# Mutating a minibinder against a HigA family antidote protein

The target was the addiction module antidote protein, HigA family, from Candidatus Tokpelaia sp.

Target sequence: MARRIVPNYHPGEVLQARYLFPAGLSAYALARKLHVSPSRIERIIAGRLPVTIDTALRLARFFDMDPHYWLQLQQDFDLSRISISMQTILAEIRPLNYS

Starting binder sequence: SKGYIKLTPADKKLIKELKKAAKEFEEEQSSPENALAVDVFNAFVARSEEIIRQKGIKGFTKDQKAFMKKFLRNLADFSPAAARLLKAVEKAVP

Folding the sequences together gives this model.
Amino acid sequence: MARRIVPNYHPGEVLQARYLFPAGLSAYALARKLHVSPSRIERIIAGRLPVTIDTALRLARFFDMDPHYWLQLQQDFDLSRISISMQTILAEIRPLNYS
Amino acid sequence: SKGYIKLTPADKKLIKELKKAAKEFEEEQSSPENALAVDVFNAFVARSEEIIRQKGIKGFTKDQKAFMKKFLRNLADFSPAAARLLKAVEKAVP
């Protein structure tokens, strides 16, 4: 029996599981390093706040990585979440030159 | 040594479960679209093992224990390996 594909992560889950936990960093410690409020980081980790361009740049600088990493994760999550809720309306939009 | 402690039998058992779960999870999620999930799971397992080798199971903080259980619970419906590891973690780090 085929296994179900793991859903796209919210970028905050990746931040916590791939970067904070393995580095032994708390959300509070990260916020101080990034010069942002702890609430911003806590809300991102909880999935209640998106990773904005501002946050992606700060994360990328701190972790020495391409900010597109964080922006792509956010886009992939948003597409997976929003596309399901939009299925009916998208079906009502005809592609150009639909025959 | 690199600051590693002498491991108890419980420490060794949980390390064995962590390594087994990493192998099984990678096998379960072998498709290219799951590469991020495998990378994340491997990083989780590697850090968990390192904490045990440095401080023992009792060295997990309250926040680390809570995160480990939440992380595995979120995967348990999609991964038998994560579900089995969750049970082992709940037993070893109540």
């Amino acid at each position: 029996m085929a296994r179900r594909i793991v859903p796209n992560y919210h970028p905050g889950e990746v931040l916590q599981a791939r970067y904070l936990f393995p580095a032994g960093l708390s959300a509070y410690a990260l916020a101080r390093k990034l010069h942002v409020s702890p609430s911003r980081i806590e809300r991102i980790i909880a999935g209640r706040l998106p990773v904005t361009i501002d946050t992606a740049l700060r994360l990328a600088r701190f972790f020495d990585m391409d900010p597109h990493y964080w922006l792509q994760l956010q886009q992939d999550f948003d597409l997976s979440r929003i596309s399901i809720s939009m299925q009916t309306i998208l079906a009502e939009i005809r592609p150009l030159n639909y025959s | 040594s690199k600051g590693y402690i002498k491991l108890t039998p419980a420490d060794k058992k949980l390390i064995k479960e962590l390594k087994k779960a990493a192998k099984e999870f990678e096998e379960e999620q072998s498709s290219p679209e799951n590469a991020l999930a495998v990378d994340v799971f491997n990083a989780f397992v590697a850090r968990s093992e390192e904490i045990i080798r440095q401080k023992g199971i009792k060295g997990f903080t309250k926040d680390q224990k809570a995160f480990m259980k939440k992380f595995l619970r979120n995967l348990a419906d999609f991964s038998p390996a994560a579900a089995r590891l969750l049970k082992a973690v709940e037993k070893a780090v109540p």

All structures and binding outcomes here are computed predictions, and none was checked by experiment.

## Helices 2 and 3 along target Tyr9 to Pro22

In round 1, Asp39Glu/Phe67Tyr was predicted to bind much more weakly than the starting design. On binder helix 2, the longer Glu39 kept the salt bridge to target Arg18. On helix 3, Tyr67 still lay against target Gln16, Ala17 and Phe21 and added a hydrogen bond to the Ala17 backbone. Binder Gln29 gained target Val6, while binder Val40 lost Ala17. These modest shifts did not explain so large a drop.

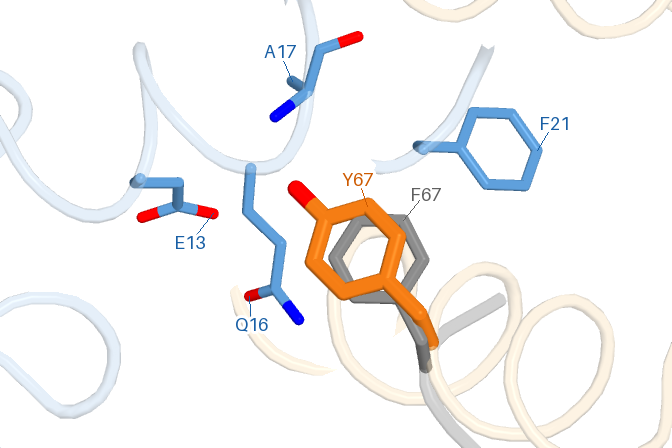
Phe67Tyr, with the old side chain in gray, the new one in orange, and target Glu13, Gln16, Ala17 and Phe21 in blue. These views use one predicted model apiece and draw its polar contacts as dashes; some don't hold up in repeat predictions, and the text doesn't count them.

Round 2 tried Gln29Lys/Leu36Gln, and predicted binding was weaker than at the start. In a binder loop, Lys29 rested on target Val6, which glutamine had only grazed. On helix 2, Gln36 stayed against target Tyr9 and hydrogen-bonded to its backbone. Binder Asn34 also bonded to the Val6 backbone, but binder Asp39 and Val40 lost their packing against target Arg18 and Ala17, respectively. The new bonds may not have repaid that loss.

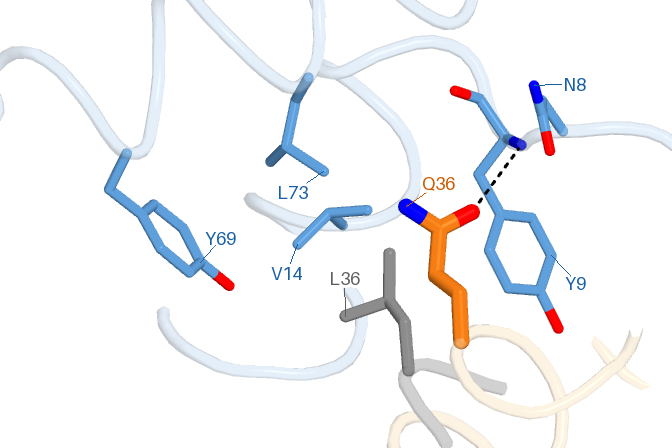
Leu36Gln beside target Asn8, Tyr9, Val14, Tyr69 and Leu73.

Ala37Ile/Ala43Gln, in round 3, was also expected to bind more weakly than the starting design. Both helix 2 side chains reached further, Ile37 onto target Tyr9 and Gln43 to target Pro22 as well as Arg18. However, binder Leu36 and Val40 came away from Tyr9, suggesting that the added bulk displaced existing contacts.

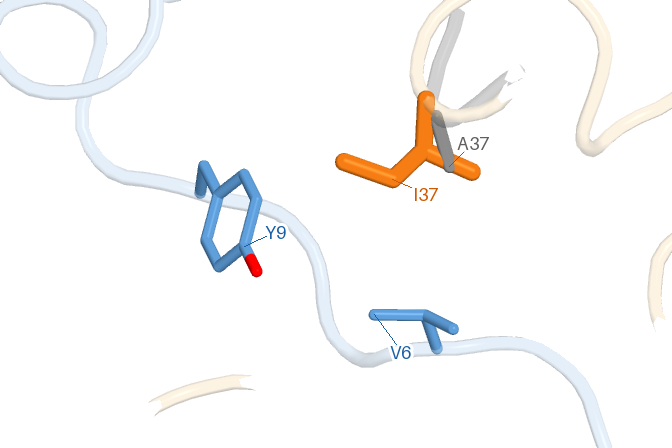
Ala37Ile with target Val6 and Tyr9.

With Ile57Leu/Gln64Asn, round 4 gave a binder predicted to bind more tightly, and it became the best design so far. Binder loop residue 57 had no lasting contact with the target in either form. On helix 3, the shorter Asn64 met target Phe21 as glutamine had. The contacts did not explain the gain, and both mutations were carried forward.

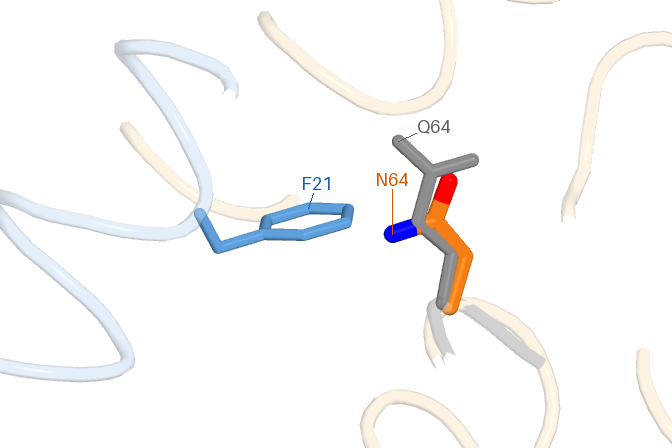
Gln64Asn next to target Phe21.

Round 5 added Val40Phe/Phe67Met, which was predicted to bind far more weakly than the best design so far. Binder Val40 had sat against target Tyr9 and Ala17, and binder Phe67 against target Gln16, Ala17 and Phe21. The mutant could not be placed reliably on the target, leaving its contacts unknown. A ring may have been too large for the valine's space, though the methionine could also have contributed.

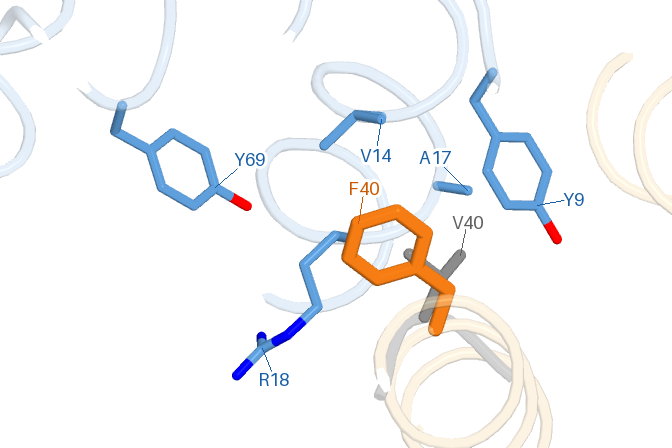
Val40Phe among target Tyr9, Val14, Ala17, Arg18 and Tyr69.

Gln29Ile/Asn64Phe followed in round 6, with much weaker predicted binding. Binder Ile29 gave up the glutamine's contact with target Val6, while binder Phe64 remained on target Phe21. Helix 2 rearranged its contacts: Leu36 traded target Tyr9 for Leu73, Val40 traded target Ala17 for Val14, and Phe44 lost target Phe21. A new hydrogen bond from the binder's Ala37 backbone to Tyr9 apparently did not compensate.

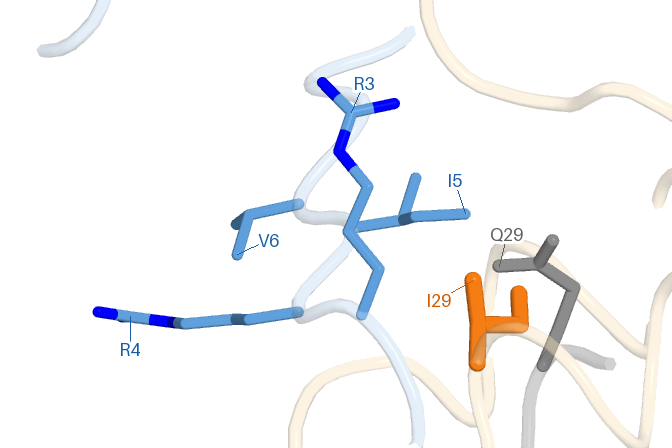
Gln29Ile alongside target Arg3, Arg4, Ile5 and Val6.

## The flanks at target Phe21 and Pro7

In round 7, Leu36Val/Arg47Phe was computed to bind much more weakly than the best design so far. Arg47, on binder helix 2, had lain across target Phe21 and Pro22 and hydrogen-bonded to the Phe21 backbone. Phenylalanine kept the packing but had no side-chain donor for that bond. The shorter binder Val36 touched target Leu73 instead of Tyr9. Binder Leu75 picked up Tyr9, and binder Ile51 lost Phe21. Either mutation could have been responsible.

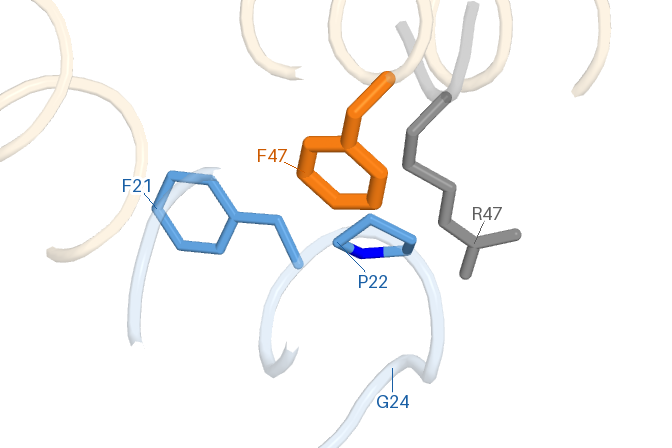
Arg47Phe with target Phe21, Pro22 and Gly24.

Ser31Gln/Phe78Tyr left predicted binding about unchanged in round 8 and was not kept. Both positions lay in binder loops. Residue 31 made no persistent target contact before or after, and Tyr78 rested on target Pro7 as phenylalanine had, so the added hydroxyl seemed to matter little.

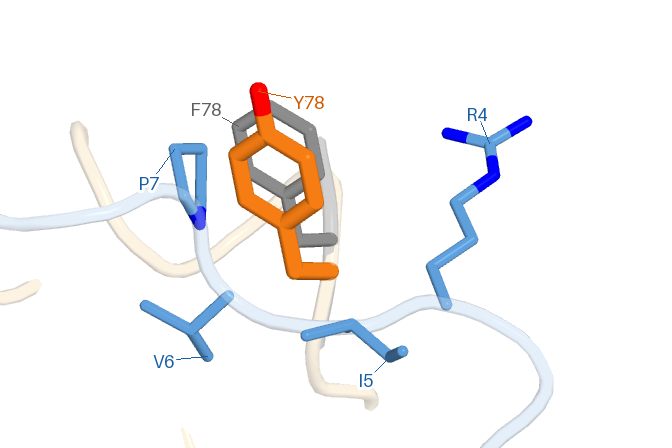
Phe78Tyr near target Arg4, Ile5, Val6 and Pro7.

Round 9, Glu33Asp/Phe44His, weakened predicted binding sharply. Binder loop residue 33 had no regular partner in either form. On helix 2, His44 gave up the phenylalanine's contact with target Phe21 and hydrogen-bonded to target Glu13. The pose shifted too: binder Ala43 moved from target Arg18 to Ala17, and binder Leu36 and Val40 lost target Tyr9 and Ala17, respectively. A polar ring was probably a poor substitute in the hydrophobic cluster around Phe21.

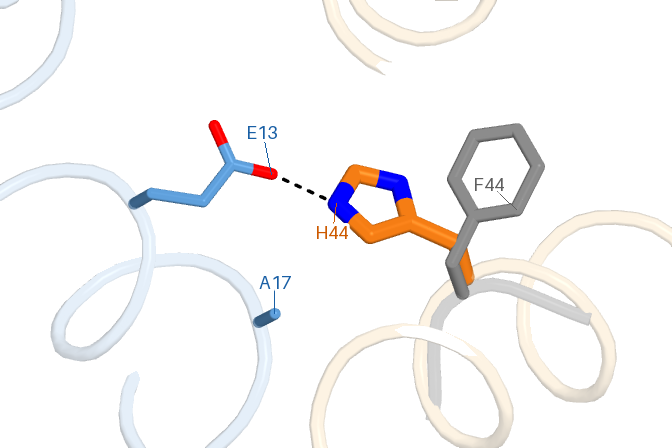
Phe44His with target Glu13 and Ala17, the old binder overlaid on the new pose.

The round 10 variant, Leu36Val/Arg47Ile, was predicted to bind far more weakly. Binder Ile47 touched target Phe21 and Pro22 without the arginine's hydrogen bond, and binder Val36 again exchanged target Tyr9 for Leu73. Binder Val40 gained target Val14, and binder Leu75 gained Tyr9. Because rounds 7 and 10 shared Leu36Val, neither isolated the cost of losing the arginine.

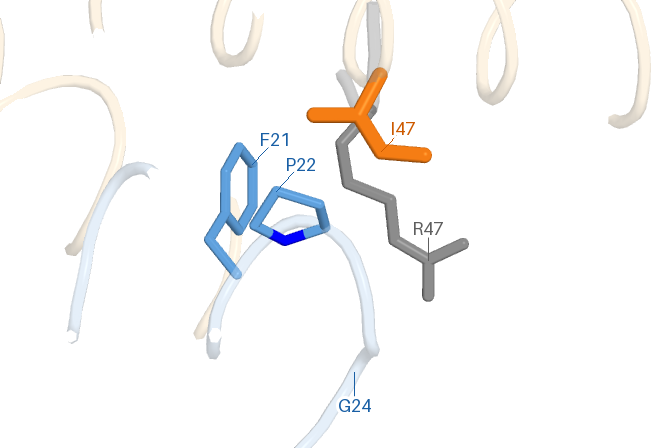
Arg47Ile beside target Phe21, Pro22 and Gly24.

## Helix 3 and the target's N-terminal loop

Round 11 introduced Gln29Phe/Leu75Asn, which was predicted to bind more tightly and became the best design so far. Binder Phe29 covered target Arg4 as well as Val6. On helix 3, Leu75 had only brushed target Val6 and Tyr9, whereas Asn75 sat against Tyr9 and hydrogen-bonded to it and to target Glu13. An amide, able to donate and accept, plausibly suited these polar neighbors.

Binder Asn34 also gained hydrogen bonds to the backbone of target Arg4 and Val6, and binder Glu33 met target Ile5. Binder Leu36 lost Tyr9, and binder Val40 lost target Ala17. Both mutations were carried forward, their separate contributions unknown.

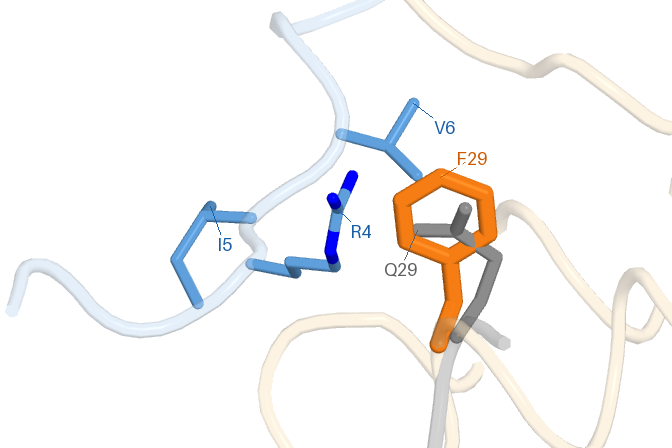
Gln29Phe with target Arg4, Ile5 and Val6.

Against that design, Phe67His/Asn75Val was expected to bind much more weakly in round 12. Binder His67 retained the contacts with target Gln16, Ala17 and Phe21, but binder Val75 hardly reached target Tyr9 and could not hydrogen-bond to it or to Glu13. Losing those bonds was a likely cause, although a more polar ring beside Phe21 may have added to the cost.

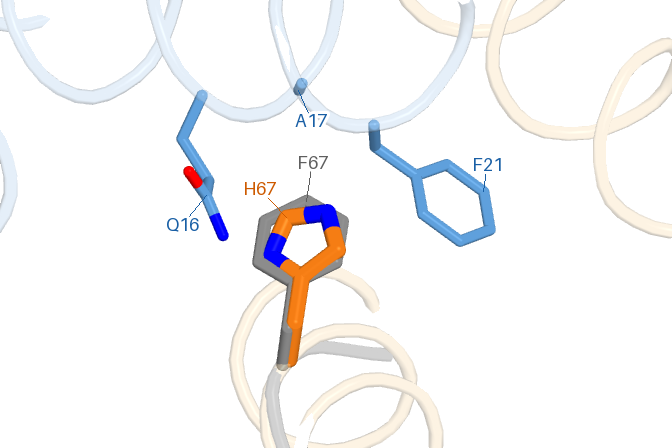
Phe67His next to target Gln16, Ala17 and Phe21.

Predicted binding also fell steeply with Arg47Asn/Phe78Trp in round 13. Binder Asn47 preserved the packing against target Phe21 and Pro22 and even the backbone hydrogen bond. The larger binder Trp78 reached target Tyr9 in addition to Val6 and Pro7, while binder Val40 lost target Arg18. The contacts explained little here. Arginine's length or charge may have mattered, or tryptophan may have crowded its site.

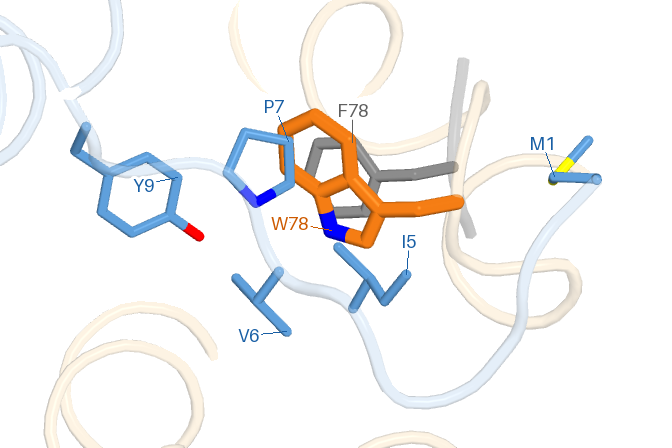
Phe78Trp among target Met1, Ile5, Val6, Pro7 and Tyr9.

In round 14, Glu28Gly/Phe67Ile was predicted to bind about as tightly as the best design so far and was not adopted. On binder helix 1, glycine removed the salt bridge to target Arg4. Binder Ile67 held target Gln16 and Phe21 but let go of Ala17, which binder Val40 took up. Unless opposing effects cancelled, neither that salt bridge nor the ring at position 67 was essential.

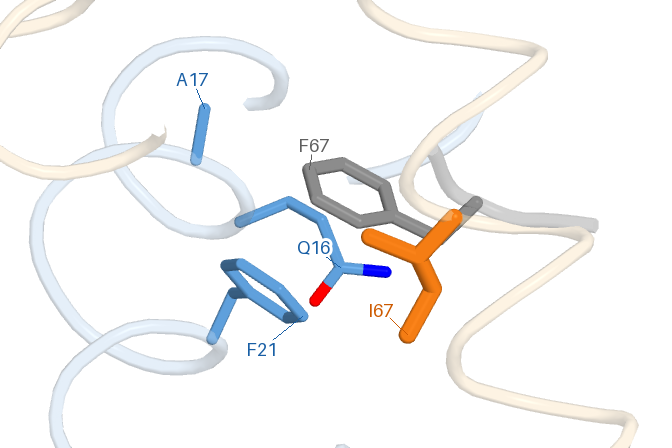
Phe67Ile beside target Gln16, Ala17 and Phe21.

## Helix 2 and the loop leading into it

Round 15 tested Asn34Gly/Arg47Trp, and the binder was modelled to bind much more weakly. Binder Gly34 lost the asparagine's hydrogen bonds to the target Arg4 and Val6 backbone, and binder Glu33 left target Ile5. Binder Trp47 still touched target Phe21 but lost the backbone bond and the Pro22 contact. New contacts, including binder Phe29 and Ala37 with target Pro7, apparently could not offset losses at both ends of the interface.

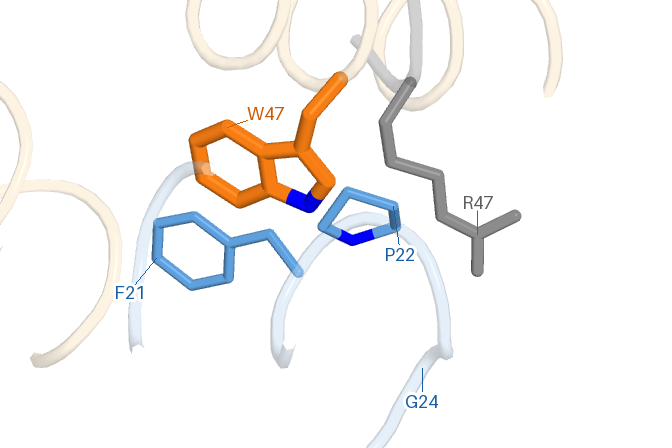
Arg47Trp near target Phe21, Pro22 and Gly24.

For Glu33Tyr/Asp39Trp, in round 16, the prediction was far weaker binding. Binder Tyr33 stayed against target Ile5, and binder Trp39 against target Arg18. Being uncharged, however, they lost the salt bridges that Glu33 had made to target Arg3 and Asp39 to Arg18. Aromatic packing seemed unable to replace charge pairing with these arginines.

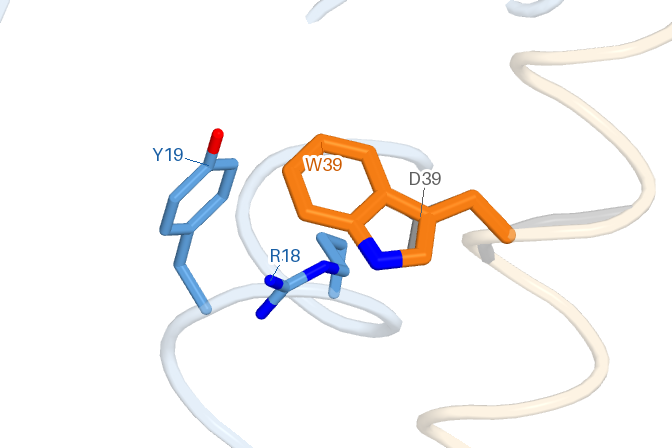
Asp39Trp with target Arg18 and Tyr19.

## The whole interface

The best design overall came from round 11. It carried Gln29Phe/Ile57Leu/Gln64Asn/Leu75Asn and was predicted to bind much more tightly than the starting design, with a confidently modelled interface.

Final binder sequence: SKGYIKLTPADKKLIKELKKAAKEFEEEFSSPENALAVDVFNAFVARSEEIIRQKGLKGFTKDNKAFMKKFLRNNADFSPAAARLLKAVEKAVP

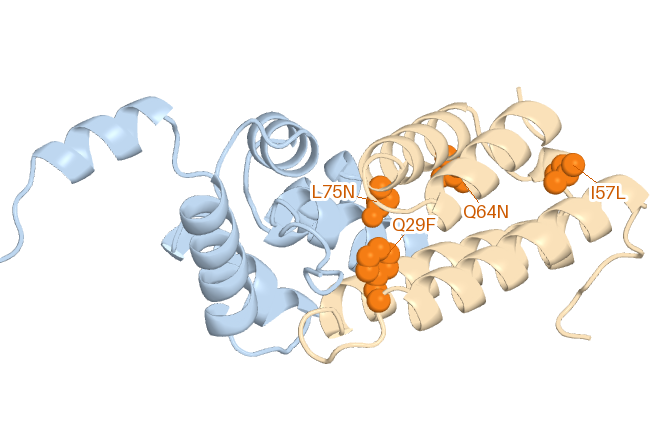
The final complex, with the target in pale blue, the binder in pale orange, and side chains that differ from the start as orange spheres.

The predictions favored a mostly hydrophobic cradle for target Phe21, formed by binder Phe44, Ile51, Phe67 and Met68 together with Asn64. Isoleucine appeared acceptable at binder position 67. They also favored binder Arg47, whose long side chain could both lie across Phe21 and Pro22 and bond to the target backbone. In the middle, they favored binder Asp39 opposite target Arg18, small side chains at binder positions 37, 40 and 43, leucine at 36, and the amide of Asn75 facing target Tyr9 and Glu13. Along the target's N-terminal loop, they favored binder Phe29 and a phenylalanine or tyrosine at 78 for packing, Asn34 for backbone hydrogen bonds, and an acidic residue at 33 opposite target Arg3.

Since mutations always came in pairs, lessons about single positions remain inferences. Within that limit, the predictions argued against replacing binder Arg47, enlarging the small helix 2 residues, putting polar rings beside target Phe21, trading the acids at binder positions 33 and 39 for aromatics, or removing the amides at 34 and 75.